Biochemist: The target is a DUF5680 domain-containing protein from Candidatus Dojkabacteria, or possibly one domain of it: MDNMTLKNFIFEASTNTYASEDKNIRVKQSDSSTTIEYEKDDWKYHDNYFGGEPFGGREVVFYKEKPVWMMVYYGAVVVNEIVPDELYTVLTKALRSSTVDMPYRGPKELVDGEFRYVNELQGEVDNFSGEERIYKGDTLLYVAKYIGGLLDKS

The starting design is a 74-residue minibinder: MTVSERAKFLMDAIAFPKAMPLADYAAKKLEEKLREEGRDEEAEELRELFEAFEDGEDGGFQRIYEFLEELASQ

Where do they meet?

Structural biologist: All the structures and binding outcomes here come from computation, not measurement. The binder's first two helices lie against a target helix bearing Asp85, Tyr88, Thr92 and Arg96. Between those binder helices, a loop places Lys18 near the target's Ser14 and Glu59. The binder's second and third helices meet target strands carrying Arg26, Lys28, Ile36 and Tyr49.

Biochemist: In the first trial, how does K18E+E54R bind compared with the starting design?

Structural biologist: Far more weakly, by prediction. Binder Lys18 originally forms a salt bridge with the target's Glu59, and binder Glu54 pairs with its Arg26 and Lys28. Reversing both charges plausibly turns attraction into repulsion, but the variant has no reliable pose to inspect.

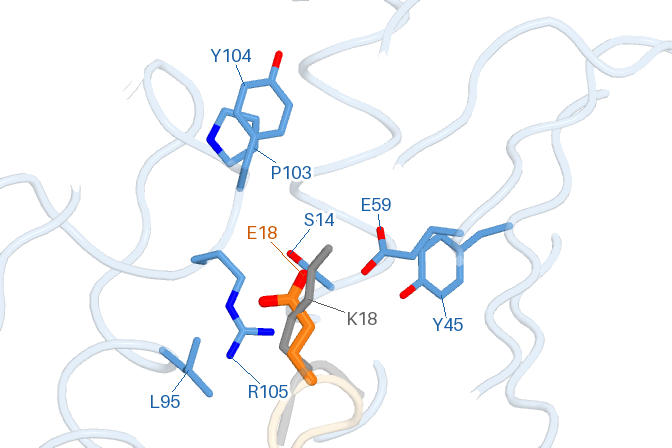
K18E near target Ser14, Glu59 and Tyr104, with the old side chain gray, the new one orange and target residues blue. Dashes in these pictures mark polar contacts in a single prediction; a bond that most other predictions lack is treated as absent in the text.

Biochemist: Suppose K18L+F53A were present. Would this be a poorer binder?

Structural biologist: Yes, a poorer one in the prediction. Leu18 still touches the target's Ser14 and Leu95 but cannot pair with Glu59. In the third helix, Ala53 only grazes target Arg26, where phenylalanine rests against both Arg26 and Tyr18. Either loss could be responsible.

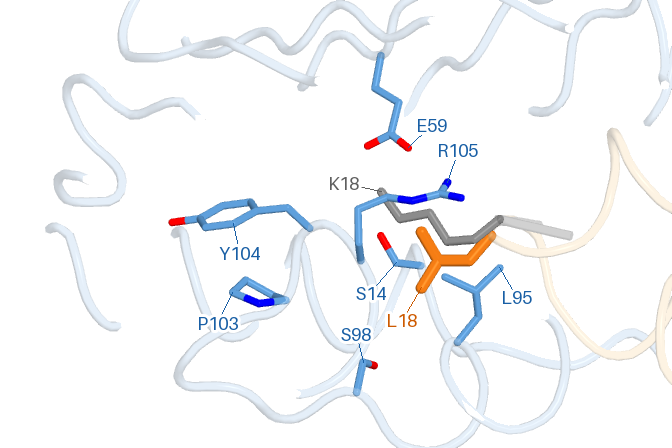
K18L with target Ser14, Glu59 and Leu95.

Biochemist: Does D12F+F16L lose affinity for the target?

Structural biologist: Yes, it is predicted to. Phe12, in the first helix, lies against the target's Thr92 and Arg96 but gives up aspartate's salt bridge to that arginine. Leu16, in the loop, trades target Thr17 for Thr15 and Leu95. The added hydrophobic contact apparently fails to repay the lost charge pair.

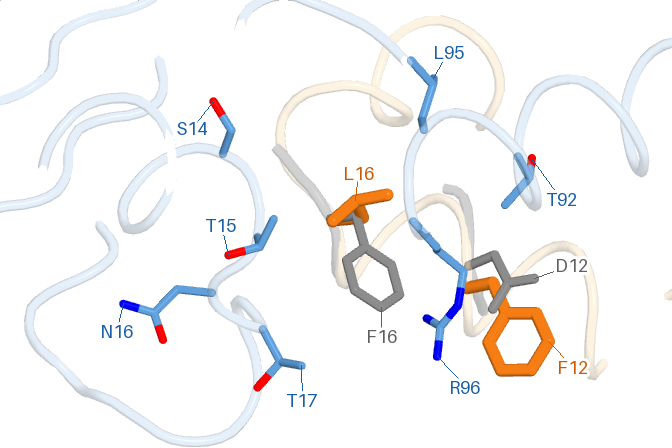
D12F and F16L with target Thr17, Thr92, Leu95 and Arg96.

Biochemist: How does E54Q+Q62S compare?

Structural biologist: Its predicted binding is about the same, so the starting design stays. Gln54 loses the salt bridges to target Arg26 and Lys28 but keeps the backbone hydrogen bond to Lys28. Position 62, in the fourth helix, hardly reaches the target either way. The charge at 54 seems dispensable here.

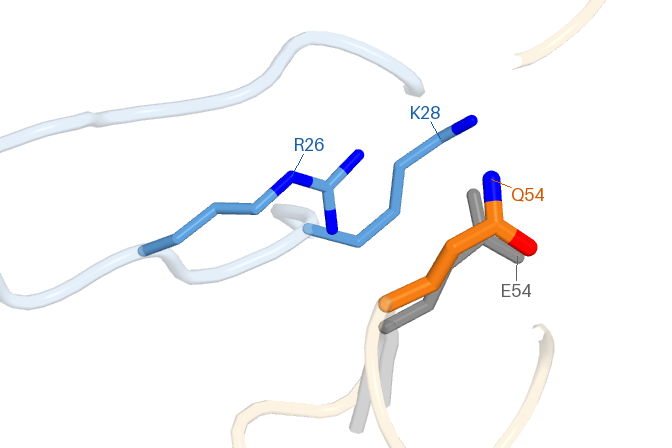
E54Q with target Arg26 and Lys28.

Biochemist: With F9W+K29R, would the binder become poorer?

Structural biologist: No, it is predicted to improve, and becomes the best design so far. Trp9, in the first helix, keeps phenylalanine's contacts with the target's Tyr88 and Thr89, extends to Asp85 and hydrogen bonds to Thr92. Its indole offers both a broader face and an NH donor. In the second helix, Arg29 forms a salt bridge with target Asp85, which lysine only brushes. Both mutations may contribute.

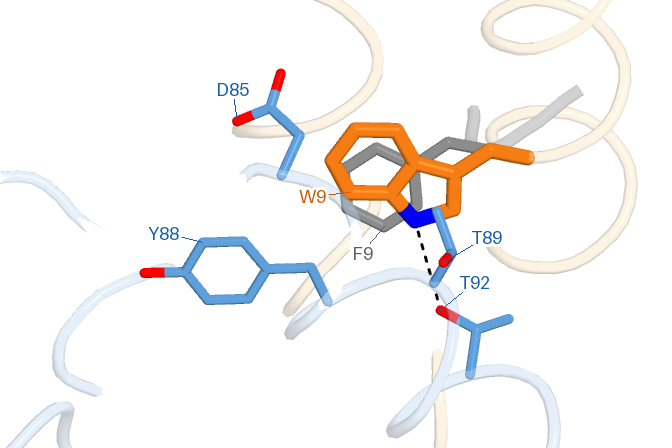
F9W with target Asp85, Tyr88, Thr89 and Thr92.

Biochemist: Does adding A19Q+R29K cost affinity?

Structural biologist: Yes, the predicted loss is large. Ala19, in the loop, sits lightly beside target Thr92 and Leu95. Glutamine presses against them and hydrogen bonds to the Thr92 backbone, but binder Trp9 loses its packing on that threonine, which suggests crowding. Lys29 also gives up the bridge to target Asp85.

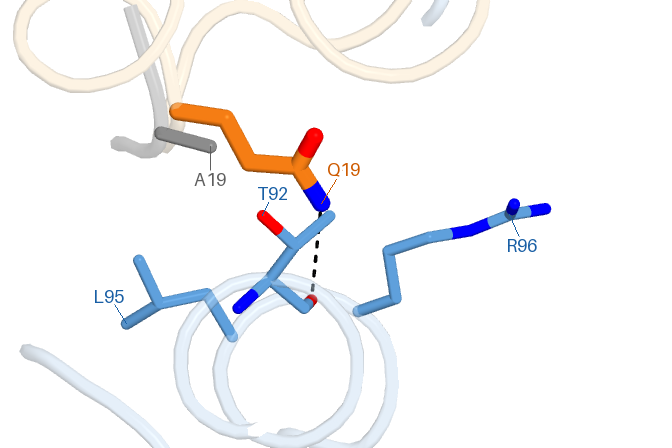
A19Q with target Thr92, Leu95 and Arg96.

Biochemist: How does R29Y+F53W bind relative to the best design so far?

Structural biologist: More weakly, according to the model. Tyr29 lies against the target's Asp85 and Tyr88 but cannot form arginine's salt bridge. Trp53 stays on target Arg26 and adds a backbone hydrogen bond to Asn24, while binder Lys18 loses some of its contacts. The larger rings may be shifting the fit.

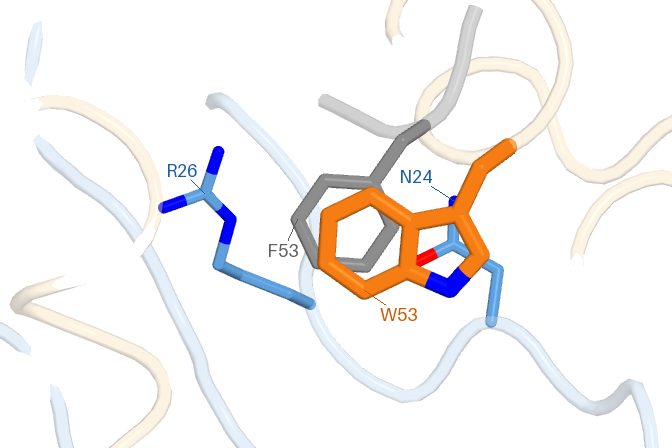
F53W with target Asn24 and Arg26.

Biochemist: Suppose it carried P17A+Y25L. Would it bind less well?

Structural biologist: Yes, much less well in the prediction. Pro17 rests on the target's Ser14 and Ile36, which alanine merely skims. Losing proline's rigidity may also loosen the binder's loop. In the second helix, Leu25 keeps contact with target Tyr88 but has no hydroxyl to bond with Asp85.

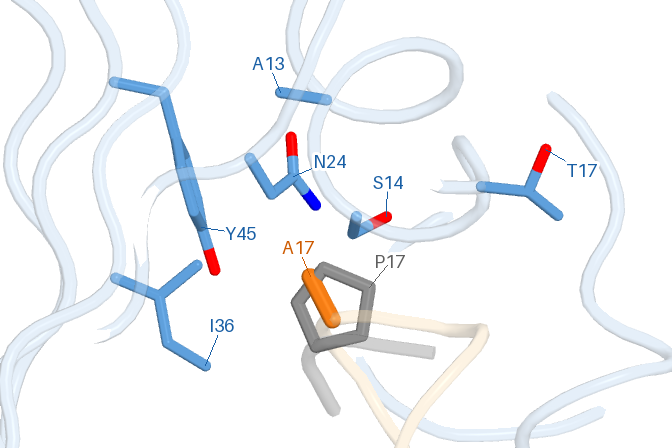
P17A with target Ser14, Asn24 and Ile36.

Biochemist: Does A19E+D55Q lose affinity?

Structural biologist: Yes, it is expected to lose a great deal, and its placement on the target is uncertain. Binder Asp55 has no lasting target contact to give up, so I suspect Glu19, which would put a longer, charged side chain beside the target's hydrophobic Leu95.

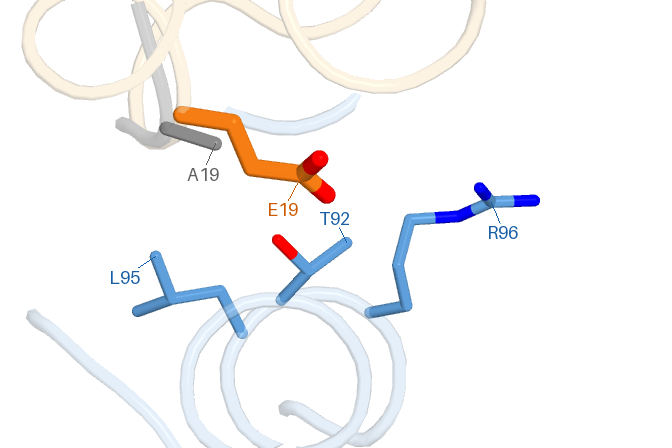
A19E with target Thr92, Leu95 and Arg96.

Biochemist: Describe how L22A+E57D binds against the best design so far.

Structural biologist: Its computed binding is far weaker. Leu22, in the second helix, nestles among the target's Tyr88, Leu91 and Thr92, whereas alanine reaches only Tyr88. Binder Trp9 also loses its hydrogen bond to Thr92. Loop position 57 stays clear of the target, so the missing hydrophobic bulk is the likelier cause.

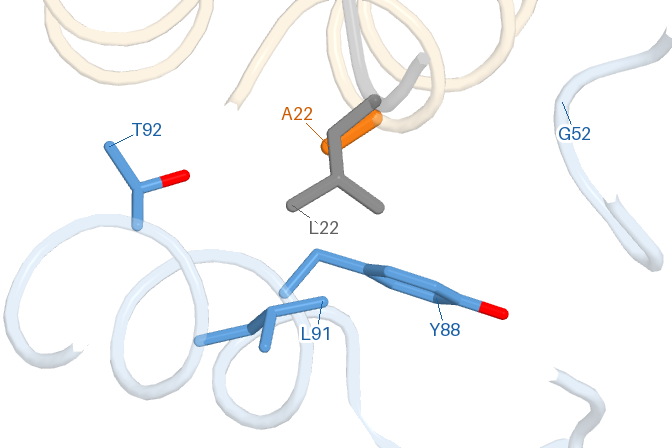
L22A with target Tyr88, Leu91 and Thr92.

Biochemist: Would M20Q+E54D make it a poorer binder?

Structural biologist: No, it is predicted to be about as good, and neither mutation is kept. Gln20, in the second helix, hydrogen bonds to target Arg26 where methionine simply lies against it, but loses packing on Tyr49. Asp54 bridges to Arg26, whereas glutamate in this design bridges to Lys28. Binder Tyr25 also loses its bond to target Asp85, so gains and losses may cancel.

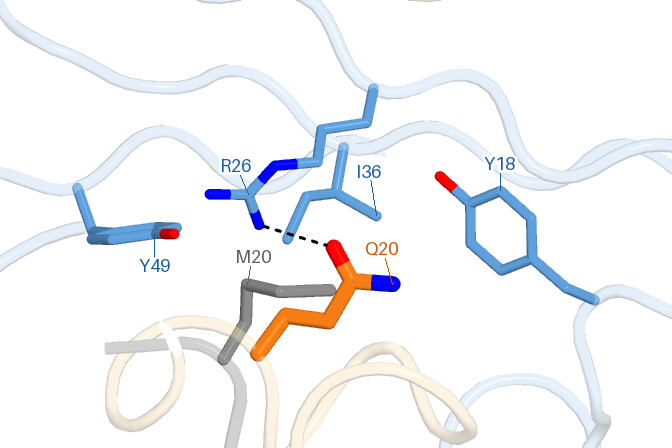
M20Q with target Arg26, Ile36 and Tyr49.

Biochemist: Is affinity lost with A15F+A19E?

Structural biologist: Yes, the prediction falls steeply and gives no trustworthy pose. Both alanines lie just off the target, Ala15 by its Thr17 and Tyr18, and Ala19 by its Thr92 and Leu95. Either replacement could be too bulky, though a second such result with Glu19 strengthens my suspicion of it.

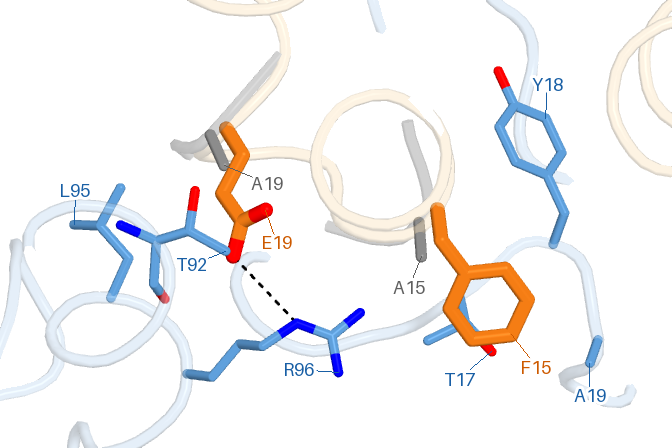
A15F and A19E with target Thr17, Tyr18, Thr92 and Leu95.

Biochemist: How does L22A+R29K bind by comparison?

Structural biologist: Far more weakly, as modelled. Ala22 again lets go of the target's Leu91 and Thr92, and binder Trp9 again loses its bond to that threonine. Lys29 drops the salt bridge to target Asp85 as well. The repeated pattern suggests that Leu22 helps seat Trp9 on the target helix.

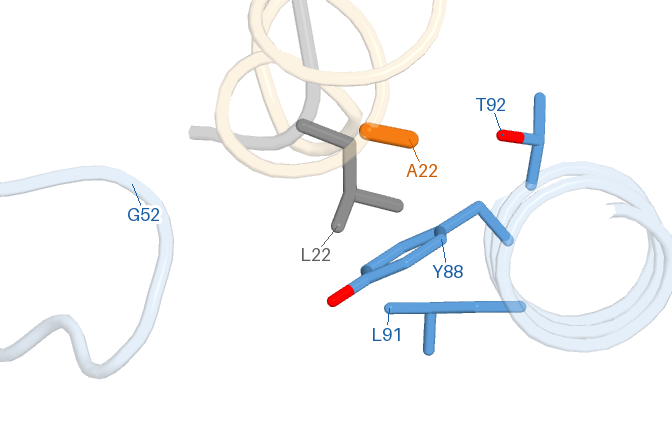
L22A with target Tyr88, Leu91 and Thr92.

Biochemist: Suppose D12W+K18E were present. Would binding suffer?

Structural biologist: Yes, severely in the prediction. Trp12 spreads over the target's Thr92, Lys93 and Arg96 but removes a negative charge from that basic patch. Glu18 finds a salt bridge with target Arg105, yet sits close to Glu59, lysine's former partner. That repulsion probably outweighs the new pairing.

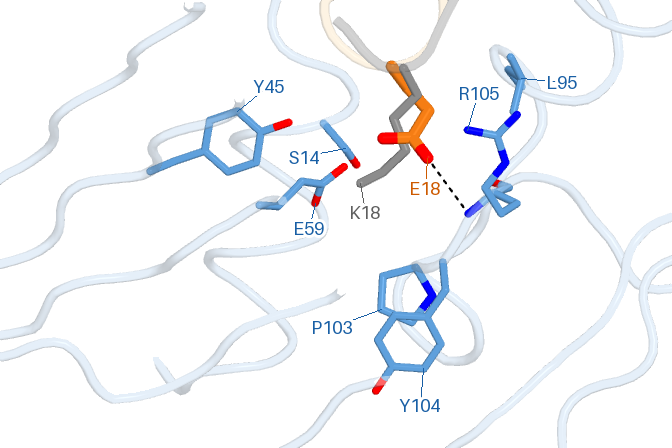
K18E with target Ser14, Glu59 and Arg105.

Biochemist: Does R6Y+E54D lose affinity?

Structural biologist: No, it gains predicted affinity and becomes the best design so far. In the first helix, Tyr6 replaces a salt bridge to target Asp85 with a hydrogen bond and ring packing, while binder Arg29 still offers a positive charge nearby. Asp54 bridges to target Arg26 and hydrogen bonds to Lys28 through the backbone. E54D gives no net gain alongside M20Q, which hints at Tyr6 without isolating it.

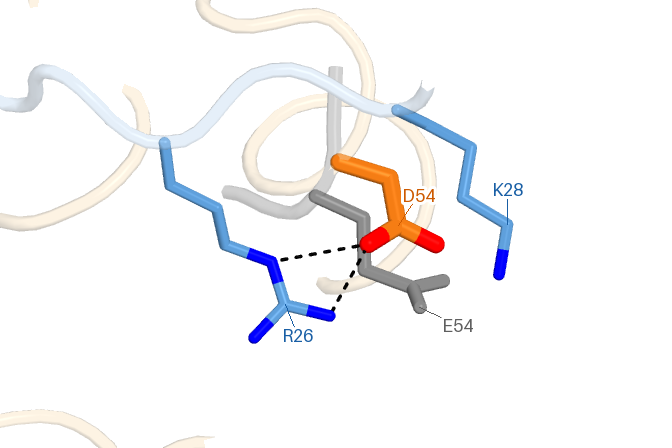
E54D with target Arg26 and Lys28.

Biochemist: How does F16S+M20Q compare with that design?

Structural biologist: It is predicted to bind more tightly, so both mutations are carried forward. Gln20 gains its hydrogen bond to target Arg26, this time keeping the packing on Tyr49 as well as Ile36. Ser16 stays by target Arg96 but gives up phenylalanine's contacts with Thr15 and Thr17. Binder Gly56 also gains a backbone bond to Arg26. The smaller serine may let the binder settle differently, though the contacts don't establish that.

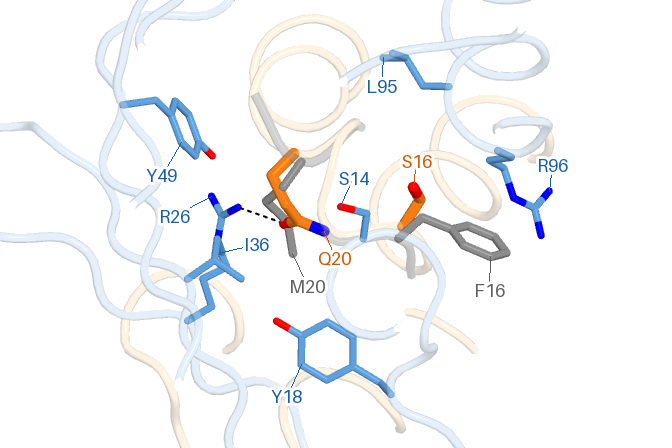
F16S and M20Q with target Arg26, Ile36, Tyr49 and Arg96.

Biochemist: Would W9L+Q62S leave it a poorer binder?

Structural biologist: Yes, poorer by prediction. Leu9 touches only the target's Tyr88, losing tryptophan's reach to Asp85 and Thr89 and its hydrogen bond to Thr92. Q62S is peripheral and also appears in an earlier neutral trial, so the missing indole is the probable cause.

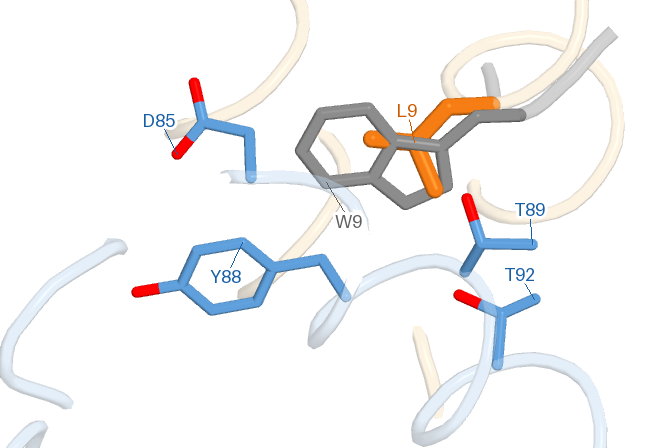
W9L with target Asp85, Tyr88, Thr89 and Thr92.

Biochemist: Does K18Y+D54N give up affinity?

Structural biologist: Yes, much of its predicted affinity. Lys18 by now hydrogen bonds to the target's Ser98 and the backbone of Pro103 and Arg105. Tyrosine packs more widely but keeps only the Pro103 bond, and is uncharged. Asn54 reduces the salt bridge with target Arg26 to a hydrogen bond. Since neutral glutamine is tolerated at 54 earlier, I suspect position 18 more.

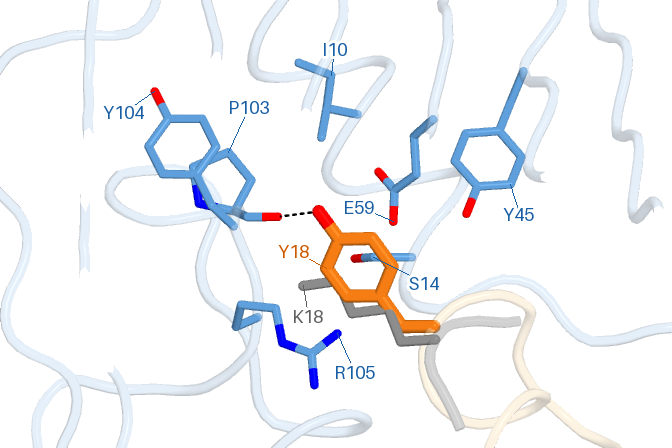
K18Y with target Glu59, Pro103, Tyr104 and Arg105.

Biochemist: Which design is best overall?

Structural biologist: The one carrying R6Y+F9W+F16S+M20Q+K29R+E54D, which has a confidently modelled interface and is predicted to bind far better than the start: MTVSEYAKWLMDAIASPKAQPLADYAAKRLEEKLREEGRDEEAEELRELFEAFDDGEDGGFQRIYEFLEELASQ

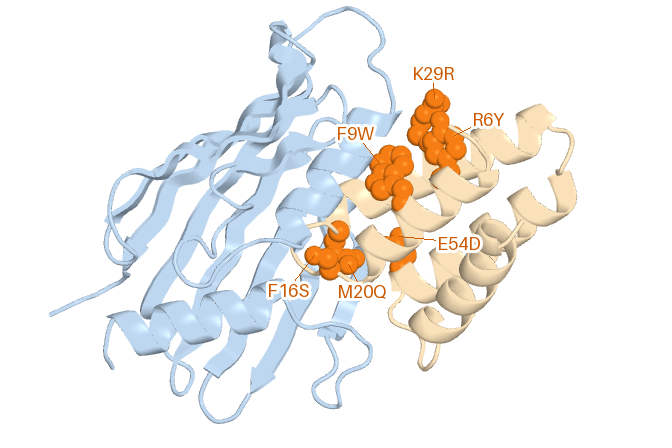
The final complex, with the target pale blue, the binder pale orange and side chains that differ from the start as orange spheres.

Biochemist: So what does this target want from a binder?

Structural biologist: The mutations come in pairs, so individual preferences are inferences. Along the target helix from Asp85 to Arg96, the predictions favor tryptophan at binder position 9 and leucine at 22 for packing, tyrosine at 6 and arginine at 29 facing Asp85, and aspartate at 12 facing Arg96. In the binder's loop they favor rigid Pro17, small Ala19, and Lys18 donating hydrogen bonds into the target's loops, with serine enough at 16.

Around the target's Arg26, Lys28 and Tyr49, they favor the binder's polar Gln20, aromatic Phe53 and Asp54, although the charge at 54 looks negotiable. They disfavor replacing Lys18, especially with an acid, enlarging Ala19, shrinking Trp9 or Leu22, and exchanging Asp12 or Arg29 for an aromatic ring.